The starting design was a 68-residue minibinder that sat with its second helix across the target and its C-terminal tail along the edge of a target strand. The target was subunit RPABC3 of DNA-directed RNA polymerases I, II and III, from Euplotidae.

Target sequence: MQNNILIDDTLKVKEVNRDGKHFDKVSRINGVTEVYEYEITLDVHADYIKEGSLYKIALTNEMDLDEEDSDYYGMSSLTETVFKDYDYVMHGKVFRFDIKDENNISQYISFGGLILKITGDIKYLKNLEIDSKVFLMLKECK

Starting design: MEKFNAKDLKTYEEAYAFIMEKVEEYKKADEEEKEIYRKIIIAAALRYAKLANDAGKINYFQFKKYLN

This is the structural model for those sequences.
């Protein structure tokens, strides 16, 4: 089943830092994913994320409604299946990557000024190029 | 059988207004209709996020606030 999912993991939130300098509340969270052990630094709207909690996290390529076989709200069954399981979405663009060492890469994505940094093993964390457009999705685990 | 296409939402303001209208309808719908509204709202929210991002705006949408 191909659905352009680039990351699909469970994020354990280790730290939440509130920076009250913005017009709306934004928290910077730090955590690690359970399966691939990606290190995550992510800015989110603050009223939702709790330290010590688990969140499903997914990163998908932008799905163009014209390029899939979807032609209305239901789109393709794949898009419907992917998005119905999540309860928070942001649209962003990859703007930077750094090669940390031989086996690790960091990628940076901006969601209208909110930042996601993902660090992980280059064997698994790939297929993102500068200016690639993505959706980030989150769901609270119980 | 009405057909909704998220591409018909041309600005992020239009998309947001549409979403909020459908959220109000969702609240009054029965369980079968709620699934239809949920699909419509998800598609519109994806469109909204894209339009808002293209306009240089903060572009998150939190479904849980509206779709219990």
């Amino acid at each position: 089943m191909q659905n352009n999912i680039l990351i699909d993991d469970t994020l354990k939130v280790k730290e939440v830092n509130r920076d009250g300098k913005h017009f709306d509340k934004v928290s910077r969270i730090n955590g690690v994913t359970e399966v691939y052990e990606y290190e995550i630094t992510l800015d989110v709207h603050a009223d939702y994320i709790k330290e010590g909690s688990l969140y499903k996290i997914a990163l998908t390529n932008e799905m163009d409604l014209d390029e899939e076989d979807s032609d209305y709200y239901g789109m393709s069954s794949l898009t419907e299946t992917v998005f119905k399981d999540y309860d928070y979405v942001m649209h962003g663009k990859v703007f930077r990557f750094d090669i940390k060492d031989e086996n690790n890469i960091s990628q940076y994505i901006s969601f209208g000024g909110l930042i996601l940094k993902i660090t992980g093993d280059i064997k698994y964390l790939k297929n993102l190029e500068i200016d690639s457009k993505v959706f980030l999705m989150l769901k609270e685990c119980k | 059988m009405e057909k909704f296409n998220a591409k018909d939402l041309k600005t992020y303001e239009e998309a947001y207004a549409f979403i909020m209208e459908k959220v109000e309808e969702y609240k009054k719908a029965d369980e079968e209709e709620k699934e239809i509204y949920r699909k419509i709202i998800i598609a519109a929210a994806l469109r909204y996020a894209k339009l808002a991002n293209d306009a240089g705006k903060i572009n998150y949408f939190q479904f849980k606030k509206y779709l219990n």

Binder Leu46, on the helix, rested against target Phe83, Val89 and Phe135. In the tail, binder Phe61 and Phe63 made backbone hydrogen bonds with target Val89 and Asp87, while the binder's N-terminal loop lay against a target loop. All the structures and effects described here came from calculation, with nothing measured at the bench.

We began with p.Asn5His, p.Ile40Leu and p.Lys50Glu. Binder Asn5 grazed the target loop, Ile40 touched target Tyr73, and Lys50 formed a salt bridge with target Glu62 while lying near the like-charged target Lys133. Predicted binding was essentially unchanged, so the start remained the incumbent, the design to beat. His5 reached target Asp66, Leu40 kept the tyrosine contact, and Glu50 met target His91 and Phe135 but lay near Glu62. With both charges nearby on the target, reversing the binder's charge may simply have exchanged one repulsion for another.

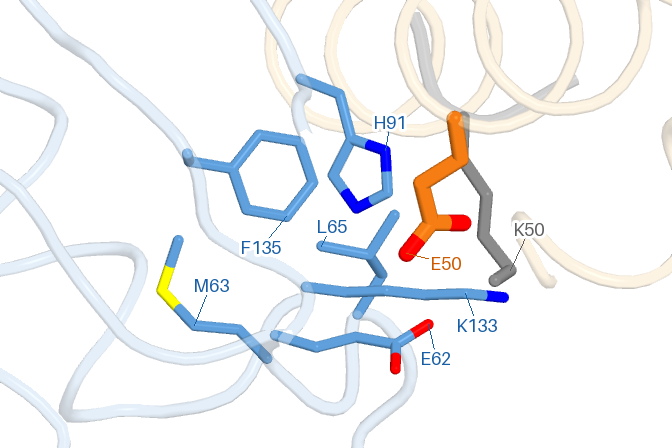
The p.Lys50Glu site near target Glu62, His91, Lys133 and Phe135, with the old side chain gray, the new one orange and target residues blue. Throughout, dashed lines are the polar contacts of just the one model drawn; the text counts only contacts that most of the models share.

Next came p.Asn5Lys, p.Ala43Leu and p.Lys50Ile, replacing that same asparagine and lysine along with a helix alanine that touched target Met75. The modelled interface improved, and this mutant became the incumbent. Binder Leu43 reached target Leu65 and Gly74, and Ile50 lay against target Glu62, His91 and Phe135. Lys5 only brushed target Asp66, but the backbone of binder residues 6 and 7 now hydrogen-bonded to it. More nonpolar contact and a better anchored loop plausibly both helped.

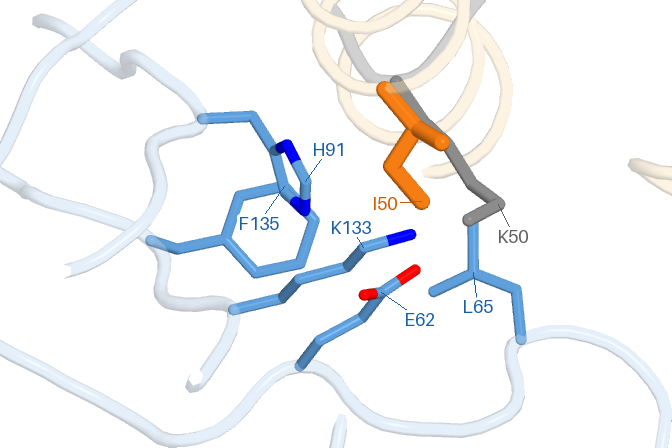
The p.Lys50Ile site with target Glu62, Leu65, His91 and Phe135.

The following mutant combined p.Phe4Leu, p.Asp54Arg, p.Gln62Asp and p.Phe63Asn. Binder Phe4 and Asp54 made only glancing contacts, whereas Gln62 touched target His45, Tyr48 and Tyr88, and Phe63 covered target Asp87 and Val89. The set was predicted to impair binding severely, and no reliable pose emerged. Small polar residues may have suited this largely nonpolar patch poorly.

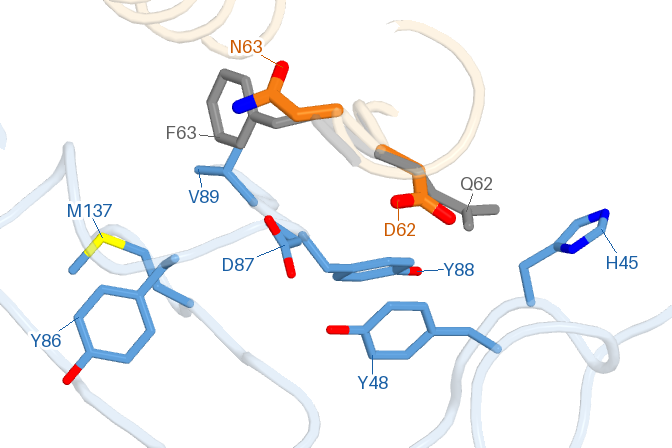
The p.Gln62Asp and p.Phe63Asn sites beside target His45, Tyr48, Asp87, Tyr88 and Val89.

In the mutant with p.Ala49Asp, p.Lys57Gln and p.Asn59Gln, the old Ala49 and Asn59 had both contacted target His91, and Lys57 had skimmed target Phe111 and Gly112. The modelled interaction got weaker. Binder Asp49 still touched His91, and Gln59 kept the hydrogen bond to its backbone, but binder Tyr60 lost its hydrogen bond to target His45. A carboxylate in the sheltered position 49 probably paid a price for shedding water.

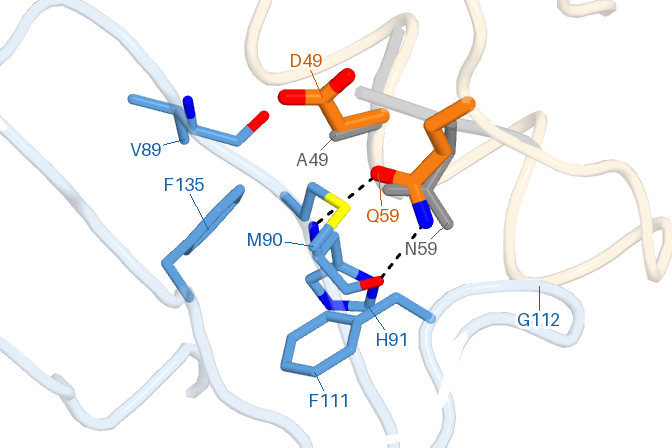
The p.Asn59Gln and p.Ala49Asp sites near target Val89, Met90, His91 and Phe135.

The pair p.Gln62Ala and p.Phe63Leu returned to the tail, where the glutamine touched target His45, Tyr48 and Tyr88 and the phenylalanine covered target Asp87 and Val89. This was computed to be unfavorable. Binder Ala62 lost all three partners, and Leu63 kept its backbone bond but no longer reached Val89. Backbone pairing apparently needed support from the side chains.

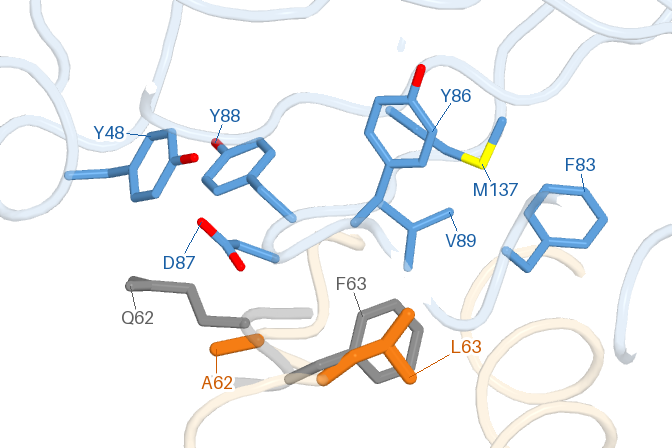
The p.Phe63Leu and p.Gln62Ala sites with target Tyr48, Asp87, Tyr88 and Val89.

Then came p.Ala49Val and p.Ile58Thr, at an alanine touching target His91 and an isoleucine touching target Leu114. Together they were predicted to strengthen binding, and both were carried forward. Binder Val49 spread across target Val89, His91 and Phe135, while Thr58 had no lasting contact. The valine, filling space that alanine had left, seemed the likelier contributor, although it was not tested alone.

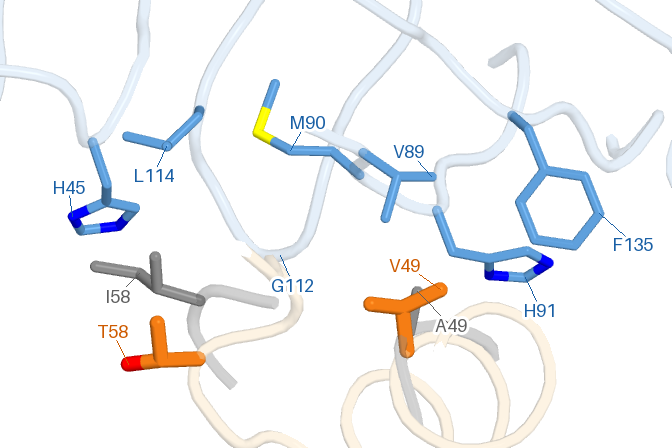
The p.Ala49Val and p.Ile58Thr sites among target Val89, His91, Leu114 and Phe135.

On that background we saw p.Glu35Phe, p.Arg38Met, p.Ile50Val and p.Phe63Met. Binder Glu35 paired with target Lys84, Arg38 had no regular partner, Ile50 touched target Glu62, His91 and Phe135, and Phe63 spanned target Tyr86 to Val89. The modelled interface deteriorated. Binder Met38 found Lys84, but Phe35 gave up the salt bridge, Val50 lost Glu62, and Met63 lost Tyr86 and Tyr88. These losses may have added up.

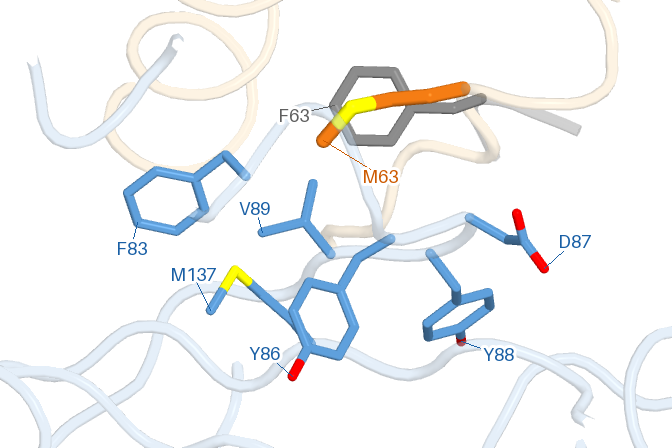
The p.Phe63Met site against target Tyr86, Asp87, Tyr88 and Val89.

Another mutant carried p.Lys5Asn, p.Val49Phe, p.Ala55Ser and p.Tyr60Lys. Binder Lys5 touched target Asp66, Val49 sat on target Val89, His91 and Phe135, Ala55 was free, and Tyr60 lay on target His45, Tyr88 and Met90. The combination was computed to be highly unfavorable, with no dependable placement of the binder. A ring may have been too bulky at 49, and a charge ill suited to the aromatic surroundings of 60.

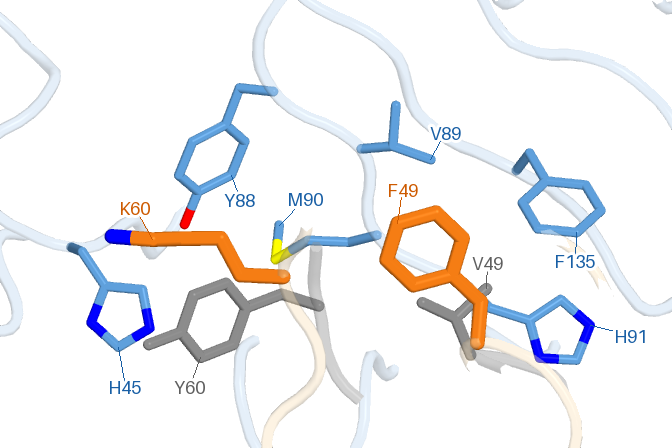
The p.Val49Phe and p.Tyr60Lys sites near target His45, Tyr88, Met90, His91 and Phe135.

With p.Phe4Tyr, p.Arg38Gln and p.Tyr60Phe, the residues replaced were a phenylalanine against target Tyr73 and Gly74, the unpartnered arginine, and the tyrosine on target His45, Tyr88 and Met90. The mutant was predicted to weaken binding, and its pose shifted. Binder Phe60 kept all three partners, and Gln38 merely grazed the target. However, Tyr4 disengaged and binder Ala6 lost target Leu65 and Asp66, suggesting trouble at the N-terminal loop.

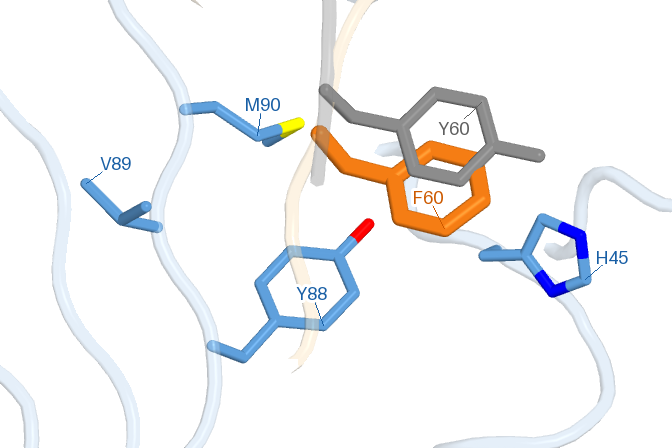
The p.Tyr60Phe site with target His45, Tyr88 and Met90.

The next set was p.Ile19Thr, p.Thr58Pro, p.Tyr60Phe and p.Gln62Ile. Binder Ile19 and Thr58 had no steady partners, Tyr60 sat as before, and Gln62 touched target Tyr88 and hydrogen-bonded to the backbone of target His45. The modelled interaction got stronger, giving a new incumbent. Thr19 stayed out of contact, while Pro58 met target Gly112 and Leu114, Phe60 met His45, Tyr88 and Leu114, and Ile62 met His45, Tyr48 and Tyr88. A more hydrophobic tail apparently suited these rings, though no single edit could claim the gain.

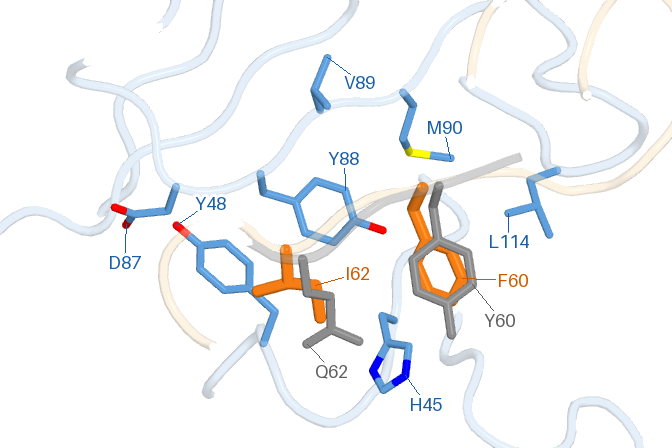
The p.Tyr60Phe and p.Gln62Ile sites among target His45, Tyr48, Tyr88 and Leu114.

We then came to p.Glu2Ile, p.Ile36Leu, p.Phe61His and p.Ile62Val. Binder Glu2 brushed target Tyr72, Ile36 touched target Tyr72 and Tyr73, Phe61 paired with the backbone of target Val89, and Ile62 lay on its three rings. Predicted binding weakened sharply. Binder Ile2 gained a backbone bond and His61 kept one, while Leu36 lost Tyr72 and Val62 lost target His45. Such modest changes did not explain so large a drop.

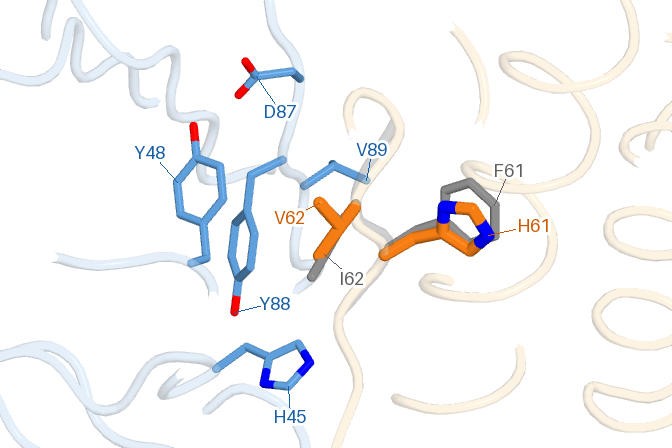
The p.Ile62Val and p.Phe61His sites beside target His45, Tyr48, Tyr88 and Val89.

A further mutant joined p.Lys7Leu, p.Ile36Val, p.Leu43Val and p.Asn59Ala. On the target, the old residues had touched, respectively, Asp66, Tyr72 and Tyr73, Leu65 and Met75, and the backbone of His91. The modelled interface held about level, and the incumbent stayed. Binder Leu7 kept the backbone bond to Asp66, and each new valine lost a partner. Ala59 made backbone bonds with target His91 and Phe111, which perhaps compensated.

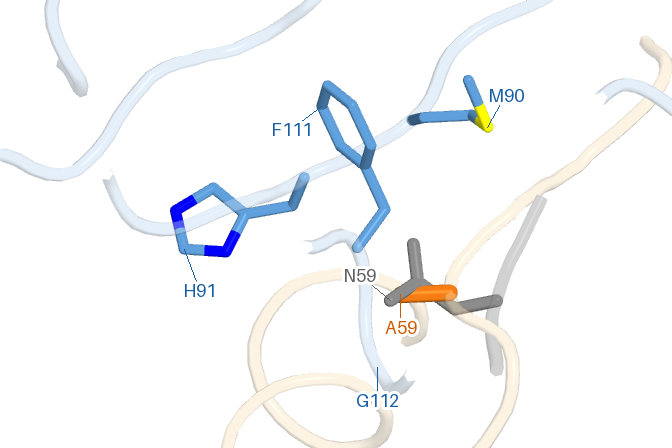
The p.Asn59Ala site near target His91 and Phe111.

Next were p.Leu46Ile, p.Asp54Lys, p.Pro58Ala and p.Ile62Tyr. Binder Leu46 nestled among target Leu65, Phe83, Val89 and Phe135, Asp54 paired with target Lys133, Pro58 touched target Gly112 and Leu114, and Ile62 touched target His45, Tyr48 and Tyr88. These edits were predicted to impair binding. Ala58 stayed in contact, but Ile46 lost Val89, Lys54 lost the salt bridge, Tyr62 lost His45, and the N-terminal bonds to target Asp66 disappeared. Isoleucine's earlier branching may have fitted the pocket less well.

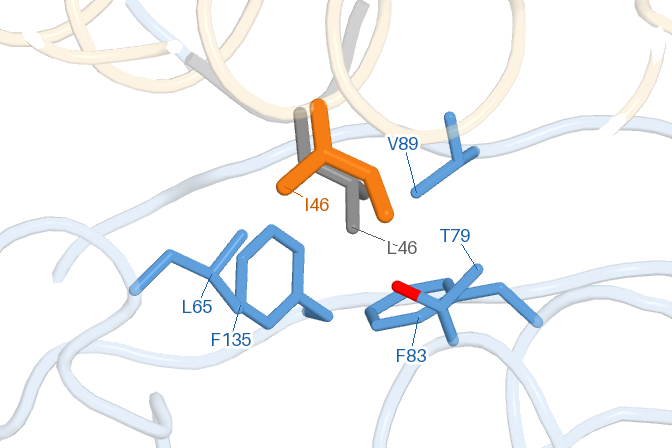
The p.Leu46Ile site among target Leu65, Phe83, Val89 and Phe135.

The edits p.Leu46Val, p.Asn53Glu, p.Lys57Leu and p.Asn59Gln replaced the pocket leucine, an asparagine hydrogen-bonded to target His91 and Gly112, a peripheral lysine, and an asparagine bonded to the His91 backbone. The modelled interaction got much weaker. Binder Val46 fell short of target Val89, Glu53 kept His91 but lost Gly112, Leu57 stayed peripheral, and Gln59 lost its bond. Glutamate lacks asparagine's side-chain hydrogen-bond donor, which may have compounded an underfilled pocket.

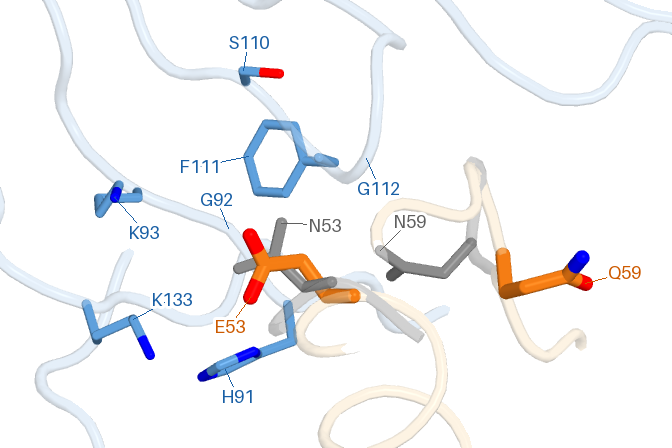
The p.Asn53Glu and p.Asn59Gln sites near target His91, Gly92, Phe111 and Gly112.

Then we had p.Glu35Leu, p.Asp54Arg, p.Phe60Val and p.Phe61Asp. Binder Glu35 lay near target Glu80, Asp54 paired with target Lys133, Phe60 covered target His45, Tyr88 and Leu114, and Phe61 bonded to the backbone of target Val89. The modelled interface deteriorated greatly. Leu35 and Arg54 found no stable partners, Val60 traded His45 and Leu114 for target Met90, and Asp61 kept the backbone bond. Losing both rings and the salt bridge likely outweighed any relief from repulsion.

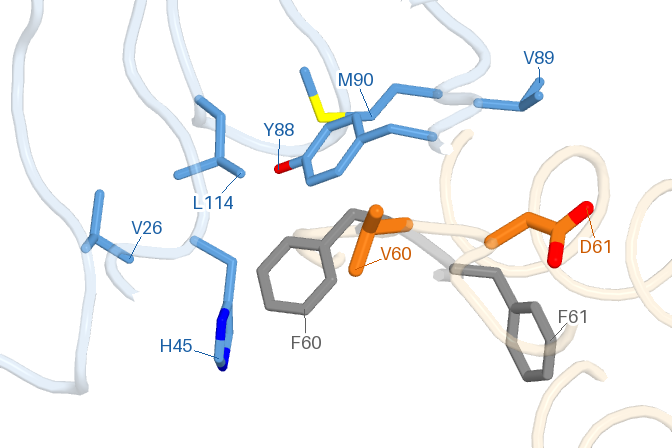
The p.Phe60Val and p.Phe61Asp sites with target His45, Tyr88, Val89, Met90 and Leu114.

The pair p.Leu46Phe and p.Phe63Gln altered the pocket leucine and the tail ring, both of which touched target Val89. It was computed to be strongly unfavorable. Binder Phe46 reached target Met63 and Thr79 but lost Leu65, and Gln63 gained hydrogen bonds to the target backbone but lost Val89. The N-terminal loop also let go of target Asp66. The new contacts seemingly could not make up for a poorer fit.

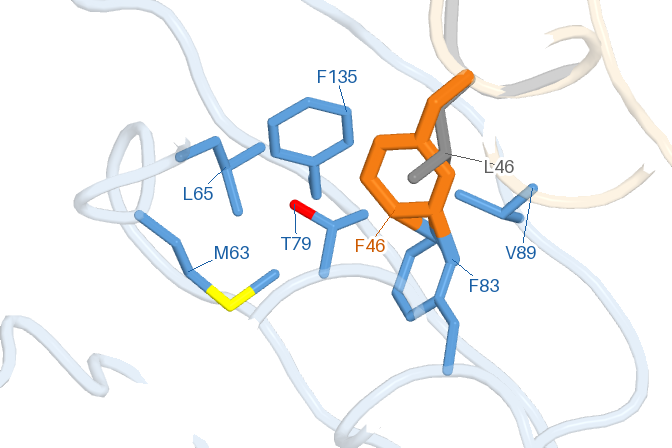
The p.Leu46Phe site among target Met63, Leu65, Thr79, Phe83, Val89 and Phe135.

In the mutant with p.Ala6Lys, p.Val49Leu and p.Lys57Glu, the old Ala6 had contacted target Leu65 and Asp66, Val49 had touched target His91 and Phe135, and Lys57 had been peripheral. The computed effect was roughly neutral, so nothing was kept. Binder Lys6 engaged target Glu67 and Ser70 through Tyr73, Leu49 touched target Val89 instead, and Glu57 stayed peripheral. One set of contacts appeared to substitute for another.

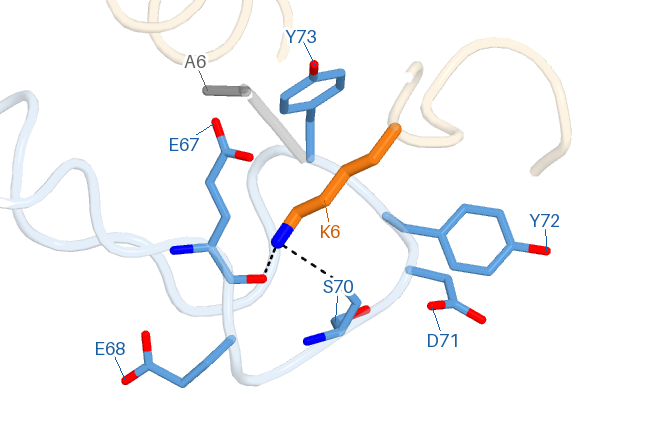
The p.Ala6Lys site, with the old binder laid onto the new pose, beside target Glu67, Ser70, Asp71, Tyr72 and Tyr73.

The edits p.Glu35Asp, p.Leu46Gln and p.Ile62Val replaced the glutamate near target Glu80, the pocket leucine, and the isoleucine on target His45, Tyr48 and Tyr88. They were predicted to weaken binding. Binder Asp35 made no steady contact and Val62 kept its partners. Gln46 hydrogen-bonded to target Thr79 but lost Val89, and the N-terminal bonds to target Asp66 went too. Burying an amide among greasy side chains was the probable cost.

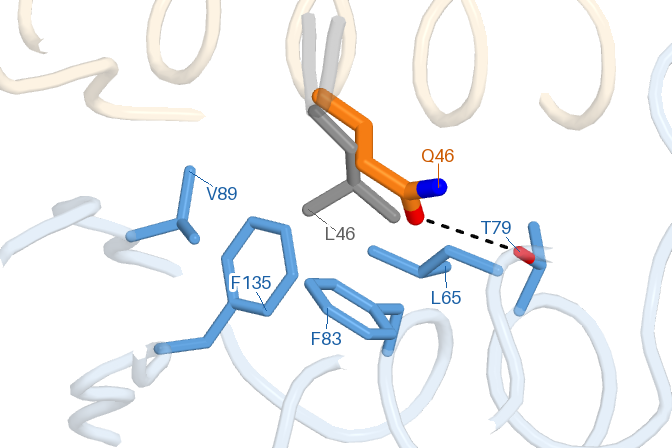
The p.Leu46Gln site with target Leu65, Thr79, Phe83, Val89 and Phe135.

The best design overall was therefore the incumbent that acquired Pro58, Phe60 and Ile62. It was predicted to bind far better than the start, with a confidently modelled interface.

Final design: MEKFKAKDLKTYEEAYAFTMEKVEEYKKADEEEKEIYRKIIILAALRYVILANDAGKPNFFIFKKYLN

Relative to the start, it carried p.Asn5Lys, p.Ile19Thr, p.Ala43Leu, p.Ala49Val, p.Lys50Ile, p.Ile58Pro, p.Tyr60Phe and p.Gln62Ile.

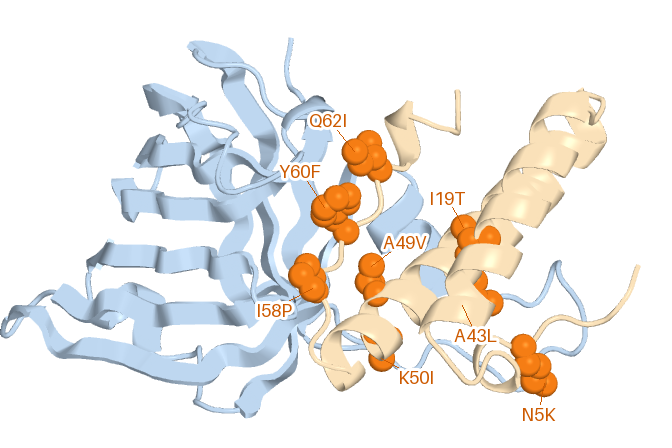
The whole final complex, with the target pale blue, the binder pale orange and side chains that differ from the start shown as orange spheres.

So what did this target want? Bearing in mind that edits always came in groups, the predictions favored an aliphatic helix face over target Leu65, Phe83, Val89, His91 and Phe135. That meant leucine at binder position 46, where every replacement came in a poorer mutant, supported by Leu43, a medium-sized side chain such as valine at 49, and isoleucine at 50. At the rim, they favored binder Asn53 bonding to target His91 and Gly112, Asp54 facing target Lys133, and the backbone of residues 6 and 7 holding target Asp66.

In the tail, the predictions favored backbone pairing with target Asp87 and Val89, backed by binder Pro58, aromatic rings at 60, 61 and 63, and isoleucine at 62 against target His45, Tyr48 and Tyr88. They argued against a ring or a polar group at 46, a ring or an acid at 49, a positive charge at 54, and small or charged replacements for the tail's aromatic residues.